Student: The target is NrdH-redoxin from bacteria, with this sequence: MDLKLYVGPTCPYCMMVKQFIQKSGRTDVQFLDIVEDEENLKTLVEVGGRQQVPCLFVDGKPMYESRDIIRWLEANPQK

The starting binder is this nanobody: QVQLQESGGGLVQAGGSLRLSCAASGYTSSDVPYGWYRQAPGKEREFVAAIFPGGEILYADSVKGRFTISRDNAKNTVYLQMNSLKPEDTAVYYCAALVDRPYIEFYWGQGTQVTVSS

The two are predicted to dock like this:
């Protein structure tokens, strides 16, 4: 399963998701910063459809909203 | 435009307390998060605390239990109460506001220096 979380470097909603991931101990989520690398921003807009963070891509499919992302991660622990 | 002005920084001995204030002026909204960030010399700016619309609060693990963020909407002011200060808390502290939910843009204050001596 490919998990890519698109984030901004100082976004508080992104920090909410990052802290959840840290506390869960999972290691299978790749973080992609859209300010540090403009290619990440380009992909977020082209594939996700809007310039909004955080956005979790699950096998290439975008999921927005920090609380929906957290709910999904809770339901789908690292195997 | 939102303008943010921090105050309350200074020099304090380890174990001491400081209270930082962030006065917001211009267009302000309770619909956006406000946060505190800090940057020590030679390090990247790091998250400290945030208060979200509706009152939810988030802390960095390194400050949880020692720092308290709060907001007074009547005064358009966000506070950071810092207790049990340690030398590693030494940094420039910045207040930030996220002005639009889908954007990554923030308004930042100028920063206030906090120095914790051992």
């Amino acid at each position: 399963m490919d998990l890519k979380l698109y984030v901004g470097p100082t976004c508080p909603y992104c920090m909410m998701v990052k802290q959840f991931i840290q506390k869960s101990g999972r290691t299978d989520v790749q973080f992609l910063d859209i300010v540090e690398d403009e290619e990440n921003l380009k992909t977020l807009v082209e594939v996700g459809g809007r310039q909004q963070v955080p956005c979790l891509f699950v096998d290439g499919k975008p999921m927005y909203e920090s609380r929906d992302i957290i709910r999904w991660l809770e339901a789908n622990p690292q195997k | 435009q939102v303008q943010l002005q921090e105050s309350g920084g200074g020099l304090v001995q380890a174990g001491g307390s400081l209270r930082l204030s962030c006065a917001a002026s211009g267009y302000t909204s309770s619909d956006v998060p406000y946060g505190w960030y800090r940057q020590a010399p030679g390090k990247e700016r790091e998250f400290v605390a945030a208060i979200f619309p509706g009152g939810e609060i988030l802390y960095a693990d390194s400050v949880k239990g020692r720092f308290t963020i709060s907001r007074d909407n009547a005064k358009n002011t966000v506070y950071l109460q810092m207790n049990s200060l340690k030398p590693e808390d030494t940094a420039v502290y910045y207040c930030a506001a996220l002005v639009d939910r889908p954007y990554i843009e923030f308004y930042w204050g100028q920063g206030t220096q906090v120095t914790v001596s051992s």

Tutor: All the structures and binding outcomes here are computational estimates, and none has been measured.

Student: Numbering each chain sequentially, what happens when the binder takes F to L at position 52, E to K at 56 and I to V at 104?

Tutor: Computed binding goes down. In the parent, CDR2's F52 rests against target P12, Y13 and M16, E56 forms a salt bridge with target R67, and CDR3's I104 meets target I34 and V53. The variant has no reliable pose. Lysine could repel R67, and the smaller side chains may fit more loosely, but these effects cannot be separated.

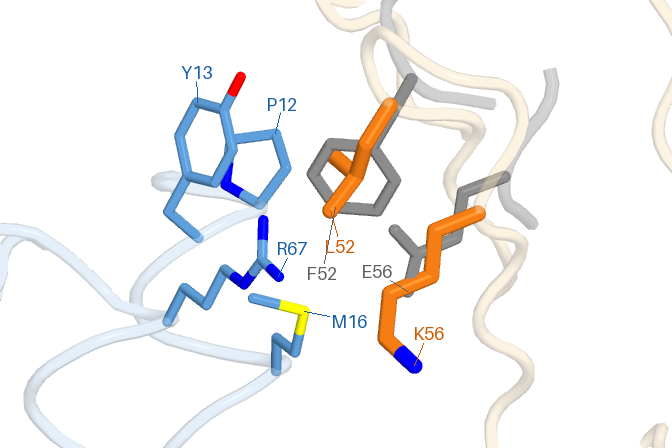
F to L at 52 and E to K at 56 near target P12, Y13, M16 and R67, with old side chains gray, new ones orange and target residues blue. These views use one predicted model apiece and draw its polar contacts as dashes; the discussion ignores those that don't recur across predictions.

Student: What about P to G at position 53 and Y to L at 103?

Tutor: The pair underperforms in silico. The parent's P53 only grazes target Y13, and its Y103 only grazes target Q51, so lost contacts hardly explain why the variant's placement is uncertain. Glycine may make CDR2 too flexible.

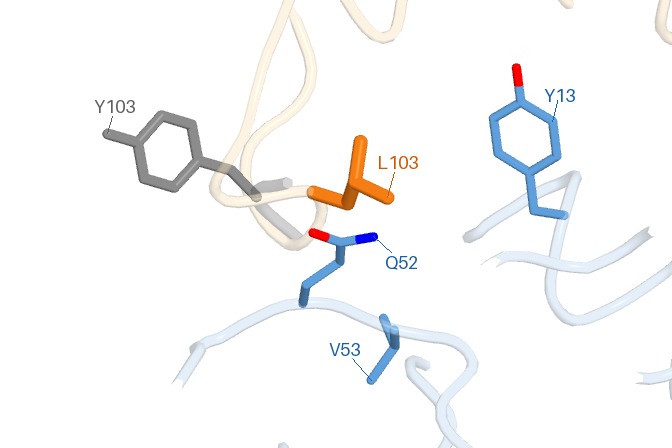
Y to L at 103, with target Y13, Q52 and V53.

Student: And E to L at position 56, R to K at 101 and I to T at 104?

Tutor: Predicted affinity falls, and no dependable complex emerges. Leucine cannot keep the salt bridge to target R67. The parent's R101 lies against target Y13 and pairs with E65, which lysine may do less well, while threonine offers target I34 and V53 less nonpolar surface.

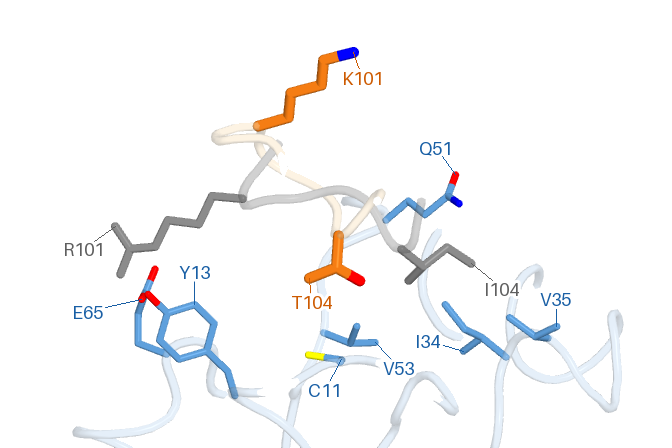
I to T at 104 and R to K at 101, with target Y13, I34, V53 and E65.

Student: How does the binder fare with A to V at position 50, L to M at 58 and F to I at 106?

Tutor: These replacements are predicted to impair binding. In the parent, A50 brushes target P12, L58 sits against target M15, M16 and Q19, and F106 covers target T10, C11 and P12. All three stay hydrophobic, so shape may be the problem, though the modelled pose is too uncertain to tell.

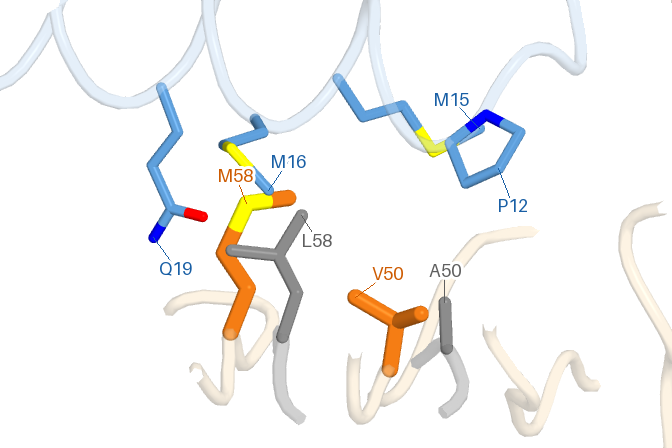
L to M at 58 and A to V at 50, with target P12, M15, M16 and Q19.

Student: What comes of L to T at position 58 with Y to R at 59?

Tutor: Predicted affinity is lower, with no trustworthy pose. Threonine is shorter and more polar than leucine, probably a poorer partner for the target's M15 and M16. The binder's Y59 hydrogen bonds to target Q19 through its backbone, which arginine could in principle do too.

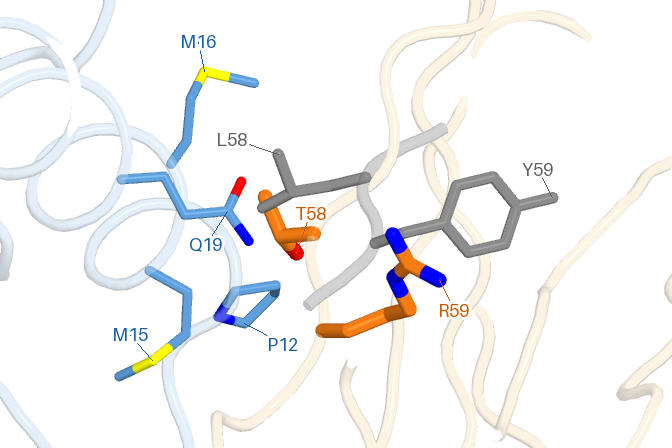
L to T at 58 and Y to R at 59, with target P12, M15, M16 and Q19.

Student: And L to N at position 58 with F to A at 106?

Tutor: Computed binding goes down, and the binder cannot be placed with confidence. Asparagine brings a polar group to the target's methionines, and alanine removes the ring covering target T10, C11 and P12. Either could weaken the nonpolar packing.

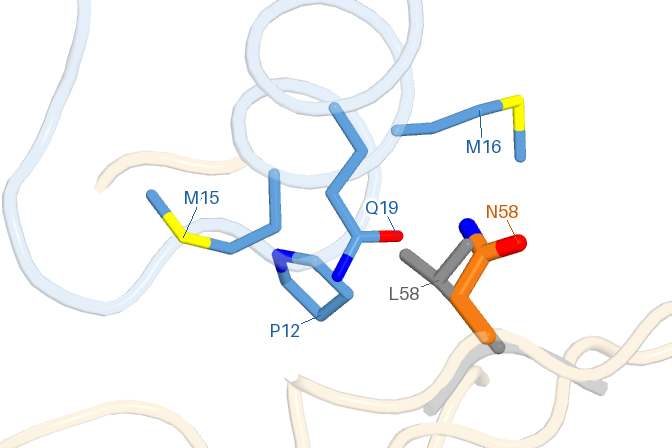
L to N at 58, with target P12, M15, M16 and Q19.

Student: What about P to I at position 33 and I to Y at 104?

Tutor: Predicted affinity is about the same, so the starting design remains the parent. In CDR1, isoleucine keeps proline's contacts with target P12 and Y13. The binder's Y104 loses target I34 and only skims V53, which suggests that the original packing there is dispensable.

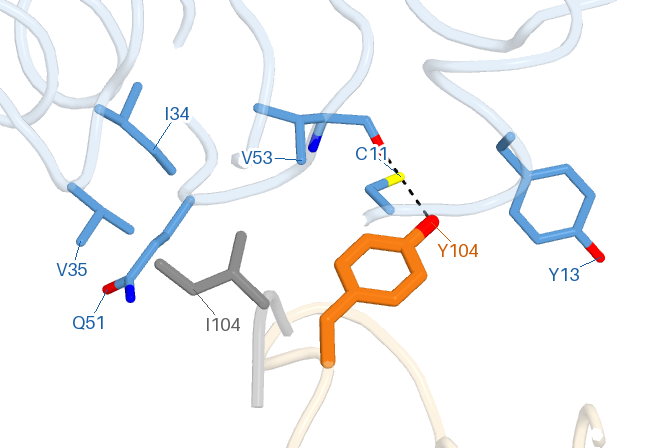
I to Y at 104, with target C11, Y13, I34 and V53.

Student: How about F to D at position 52 and P to H at 102?

Tutor: This variant underperforms in silico and has no well-defined pose. Aspartate puts a charge where a ring meets target P12, Y13 and M16, and burying it is probably costly. The parent's P102 hardly reaches target Q51 and Q52, but it may help shape CDR3.

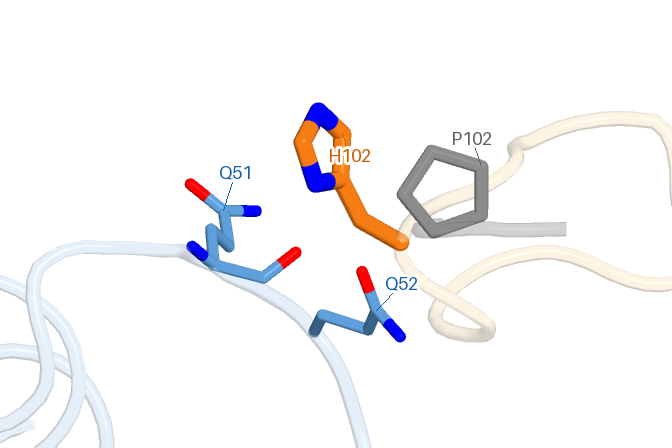
P to H at 102, with target Q51 and Q52.

Student: What happens with P to W at position 33, P to W at 53 and P to H at 102?

Tutor: Predicted affinity falls. The parent's P33 nestles against target P12 and Y13, while the other two prolines make only glancing contact. With no credible pose, I can only infer that the tryptophans crowd the site or that losing the prolines unsettles the loops.

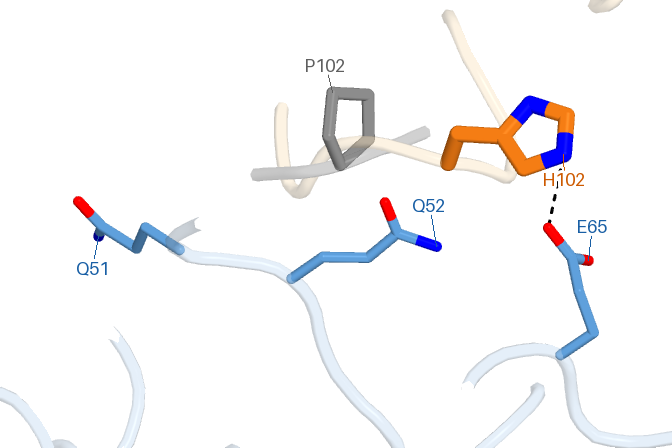
P to H at 102, with target Q51, Q52 and E65.

Student: And L to H at position 58, P to L at 102 and I to N at 104?

Tutor: Together they are predicted to impair binding, and the geometry is again unresolved. Histidine may suit the target's methionines less well than leucine does. Meanwhile CDR3 loses a rigid proline and its nonpolar partner for target I34 and V53, so no single cause stands out.

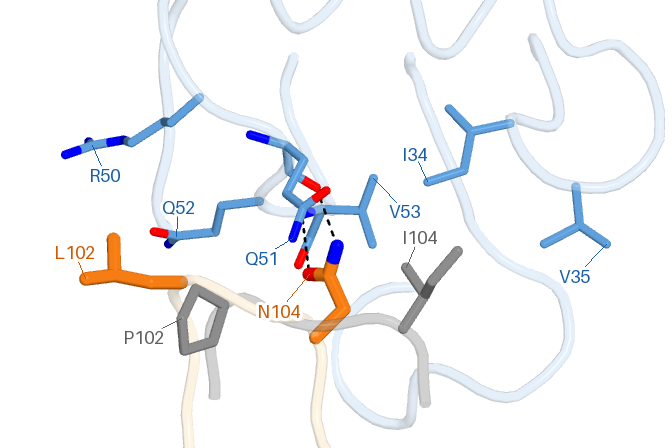
I to N at 104 and P to L at 102, with target I34, Q51, Q52 and V53.

Student: What about P to F at position 33, L to K at 58 and P to Q at 102?

Tutor: Computed binding goes down, without a convincing pose. Lysine would bring a charge beside target M15 and M16, and phenylalanine adds bulk near target P12 and Y13. Every variant so far that replaces the binder's L58 or P102 does worse in the predictions, though always alongside other replacements.

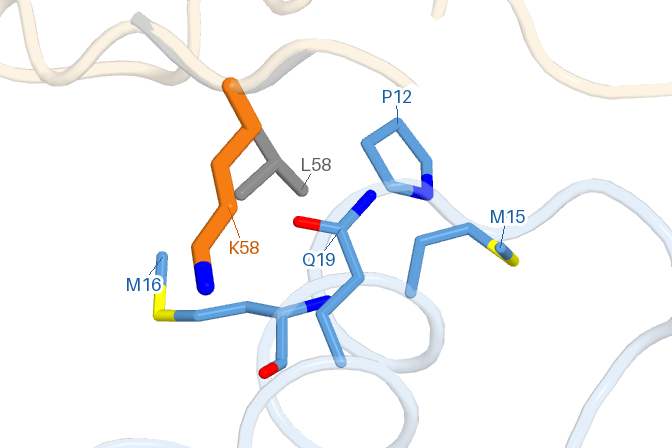
L to K at 58, laid onto the parent's pose, with target P12, M15, M16 and Q19.

Student: What follows from G to D at position 54 and I to Q at 104?

Tutor: Predicted affinity rises, and this becomes the parent. Where glycine has no steady contact, D54 forms a salt bridge with target R67, joining the binder's E56. Q104 gives up target I34 but stays against V53 and hydrogen bonds to its backbone, perhaps because glutamine reaches farther than asparagine or threonine. Either replacement could supply the gain.

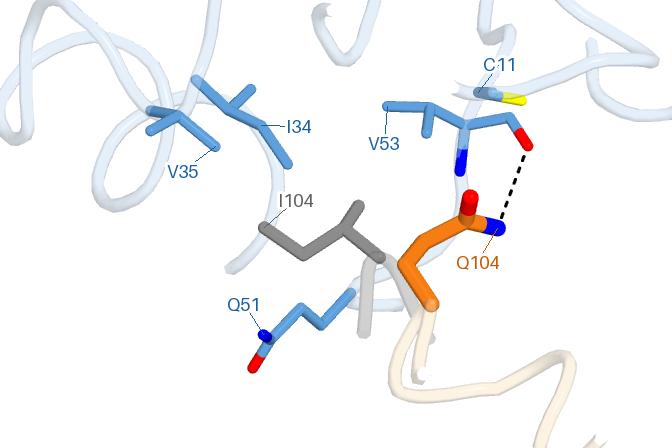
I to Q at 104, with target C11, I34, Q51 and V53.

Student: And I to T at position 57, D to R at 100 and F to M at 106?

Tutor: This outperforms the parent in silico by a wide margin, and all three carry forward. D100 has no lasting contact, whereas R100 lies against target Y13 and Q52, hydrogen bonds to the backbone of V53 and forms a salt bridge with E65. Arginine's length and positive charge suit that mix, making it the likeliest contributor, though it is not tested alone.

The binder's R101 gives up target Y13 and E65, and its Q104 gains target Q52. M106 keeps target T10 and P12 but loses C11. Position 57 has no steady contact before or after.

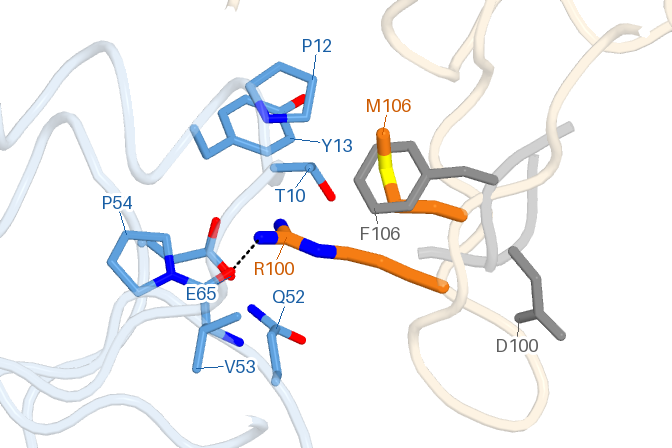
F to M at 106 and D to R at 100, with target T10, P12, Y13, Q52, V53 and E65.

Student: What about S to V at position 29 and E to R at 105?

Tutor: The pair is predicted to improve binding and joins the parent. Neither position, in CDR1 and CDR3 respectively, holds a steady contact before or after, so contacts do not explain the gain. Loop shape or overall charge might.

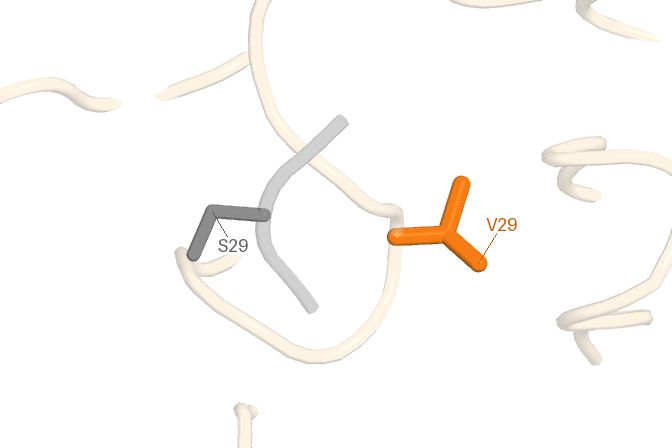
S to V at 29, with the old binder laid onto the new pose and no target residue near enough to draw.

Student: How does it fare with P to R at position 33 and R to S at 100?

Tutor: Predicted affinity is far lower. R33 touches target Y13 and pairs with E65 but loses P12, and S100 keeps none of arginine's contacts. The pose shifts, with the binder's framework Y37 moving from target T10 to P12, and its F47 from target M15 to M16. A salt bridge to E65 from another position apparently cannot make up for these losses.

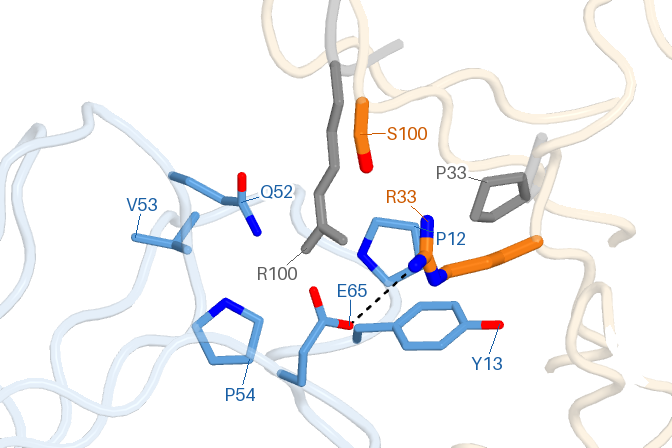
R to S at 100 and P to R at 33, with target P12, Y13, Q52, V53 and E65.

Student: And F to L at position 52 with P to F at 53?

Tutor: Computed binding goes down sharply. L52 still meets target P12, Y13 and M16, and F53 only brushes Y13, as proline does. The binder's L58 loses target Q19, but that explains little of so large a drop. A looser fit or an altered CDR2 shape is possible.

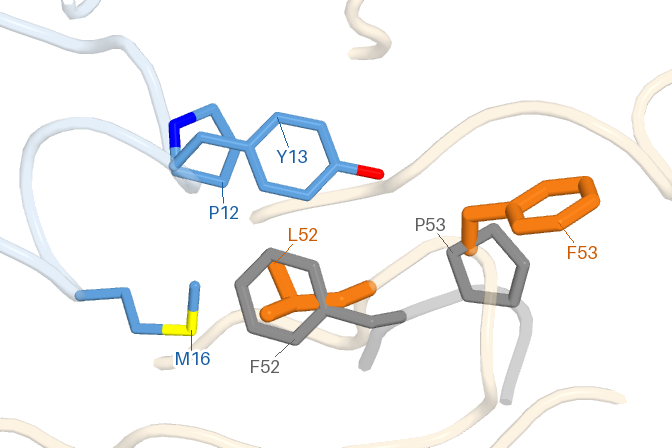
F to L at 52 and P to F at 53, with target P12, Y13 and M16.

Student: What about P to F at position 33 and R to L at 100?

Tutor: Predicted affinity falls steeply. F33 keeps target P12 but loses Y13. L100, whose side chain can form neither a salt bridge nor a hydrogen bond, has no steady contact. The binder's Q104 also stops packing against target V53, and its M106 leaves T10 and P12. R100 may anchor CDR3, although both variants that remove it also replace P33.

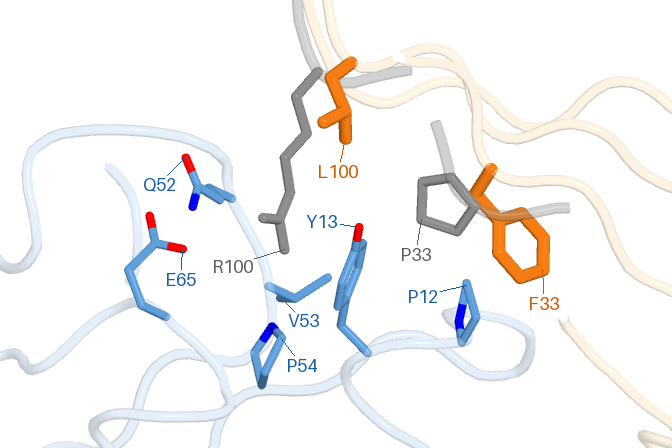
R to L at 100 and P to F at 33, with target P12, Y13, Q52, V53 and E65.

Student: Which design is best overall?

Tutor: The one carrying V29, D54, T57, R100, Q104, R105 and M106. Its predicted affinity is far higher than the starting design's, and its interface is modelled with confidence: QVQLQESGGGLVQAGGSLRLSCAASGYTVSDVPYGWYRQAPGKEREFVAAIFPDGETLYADSVKGRFTISRDNAKNTVYLQMNSLKPEDTAVYYCAALVRRPYQRMYWGQGTQVTVSS

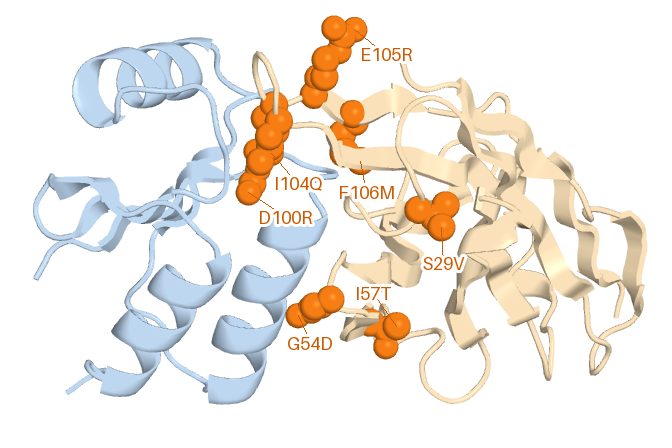
The whole final complex, with the target pale blue, the binder pale orange and side chains that differ from the start as orange spheres.

Student: So what does this target want from a binder?

Tutor: The predictions favor nonpolar cover for the target's P12, Y13, M15 and M16, supplied by the binder's P33, F47, F52, L58 and L98. Binder Y37, M106 and W108 surround target T10, with Y37 hydrogen bonding to its backbone, and the backbone of binder Y59 bonds to target Q19.

Around that core, they favor acidic side chains at binder positions 54 and 56 for target R67, arginine at 100 for target Y13, Q52 and E65, and glutamine at 104, which joins R100 in bonding to the backbone of target V53. V29 and R105 come with a predicted gain that contacts leave unexplained.

They disfavor variants that lose R100 or E56, shrink F52, replace L58, put large side chains at 33 or remove the prolines at 53 and 102. Since every trial combines replacements, each of these preferences is an inference.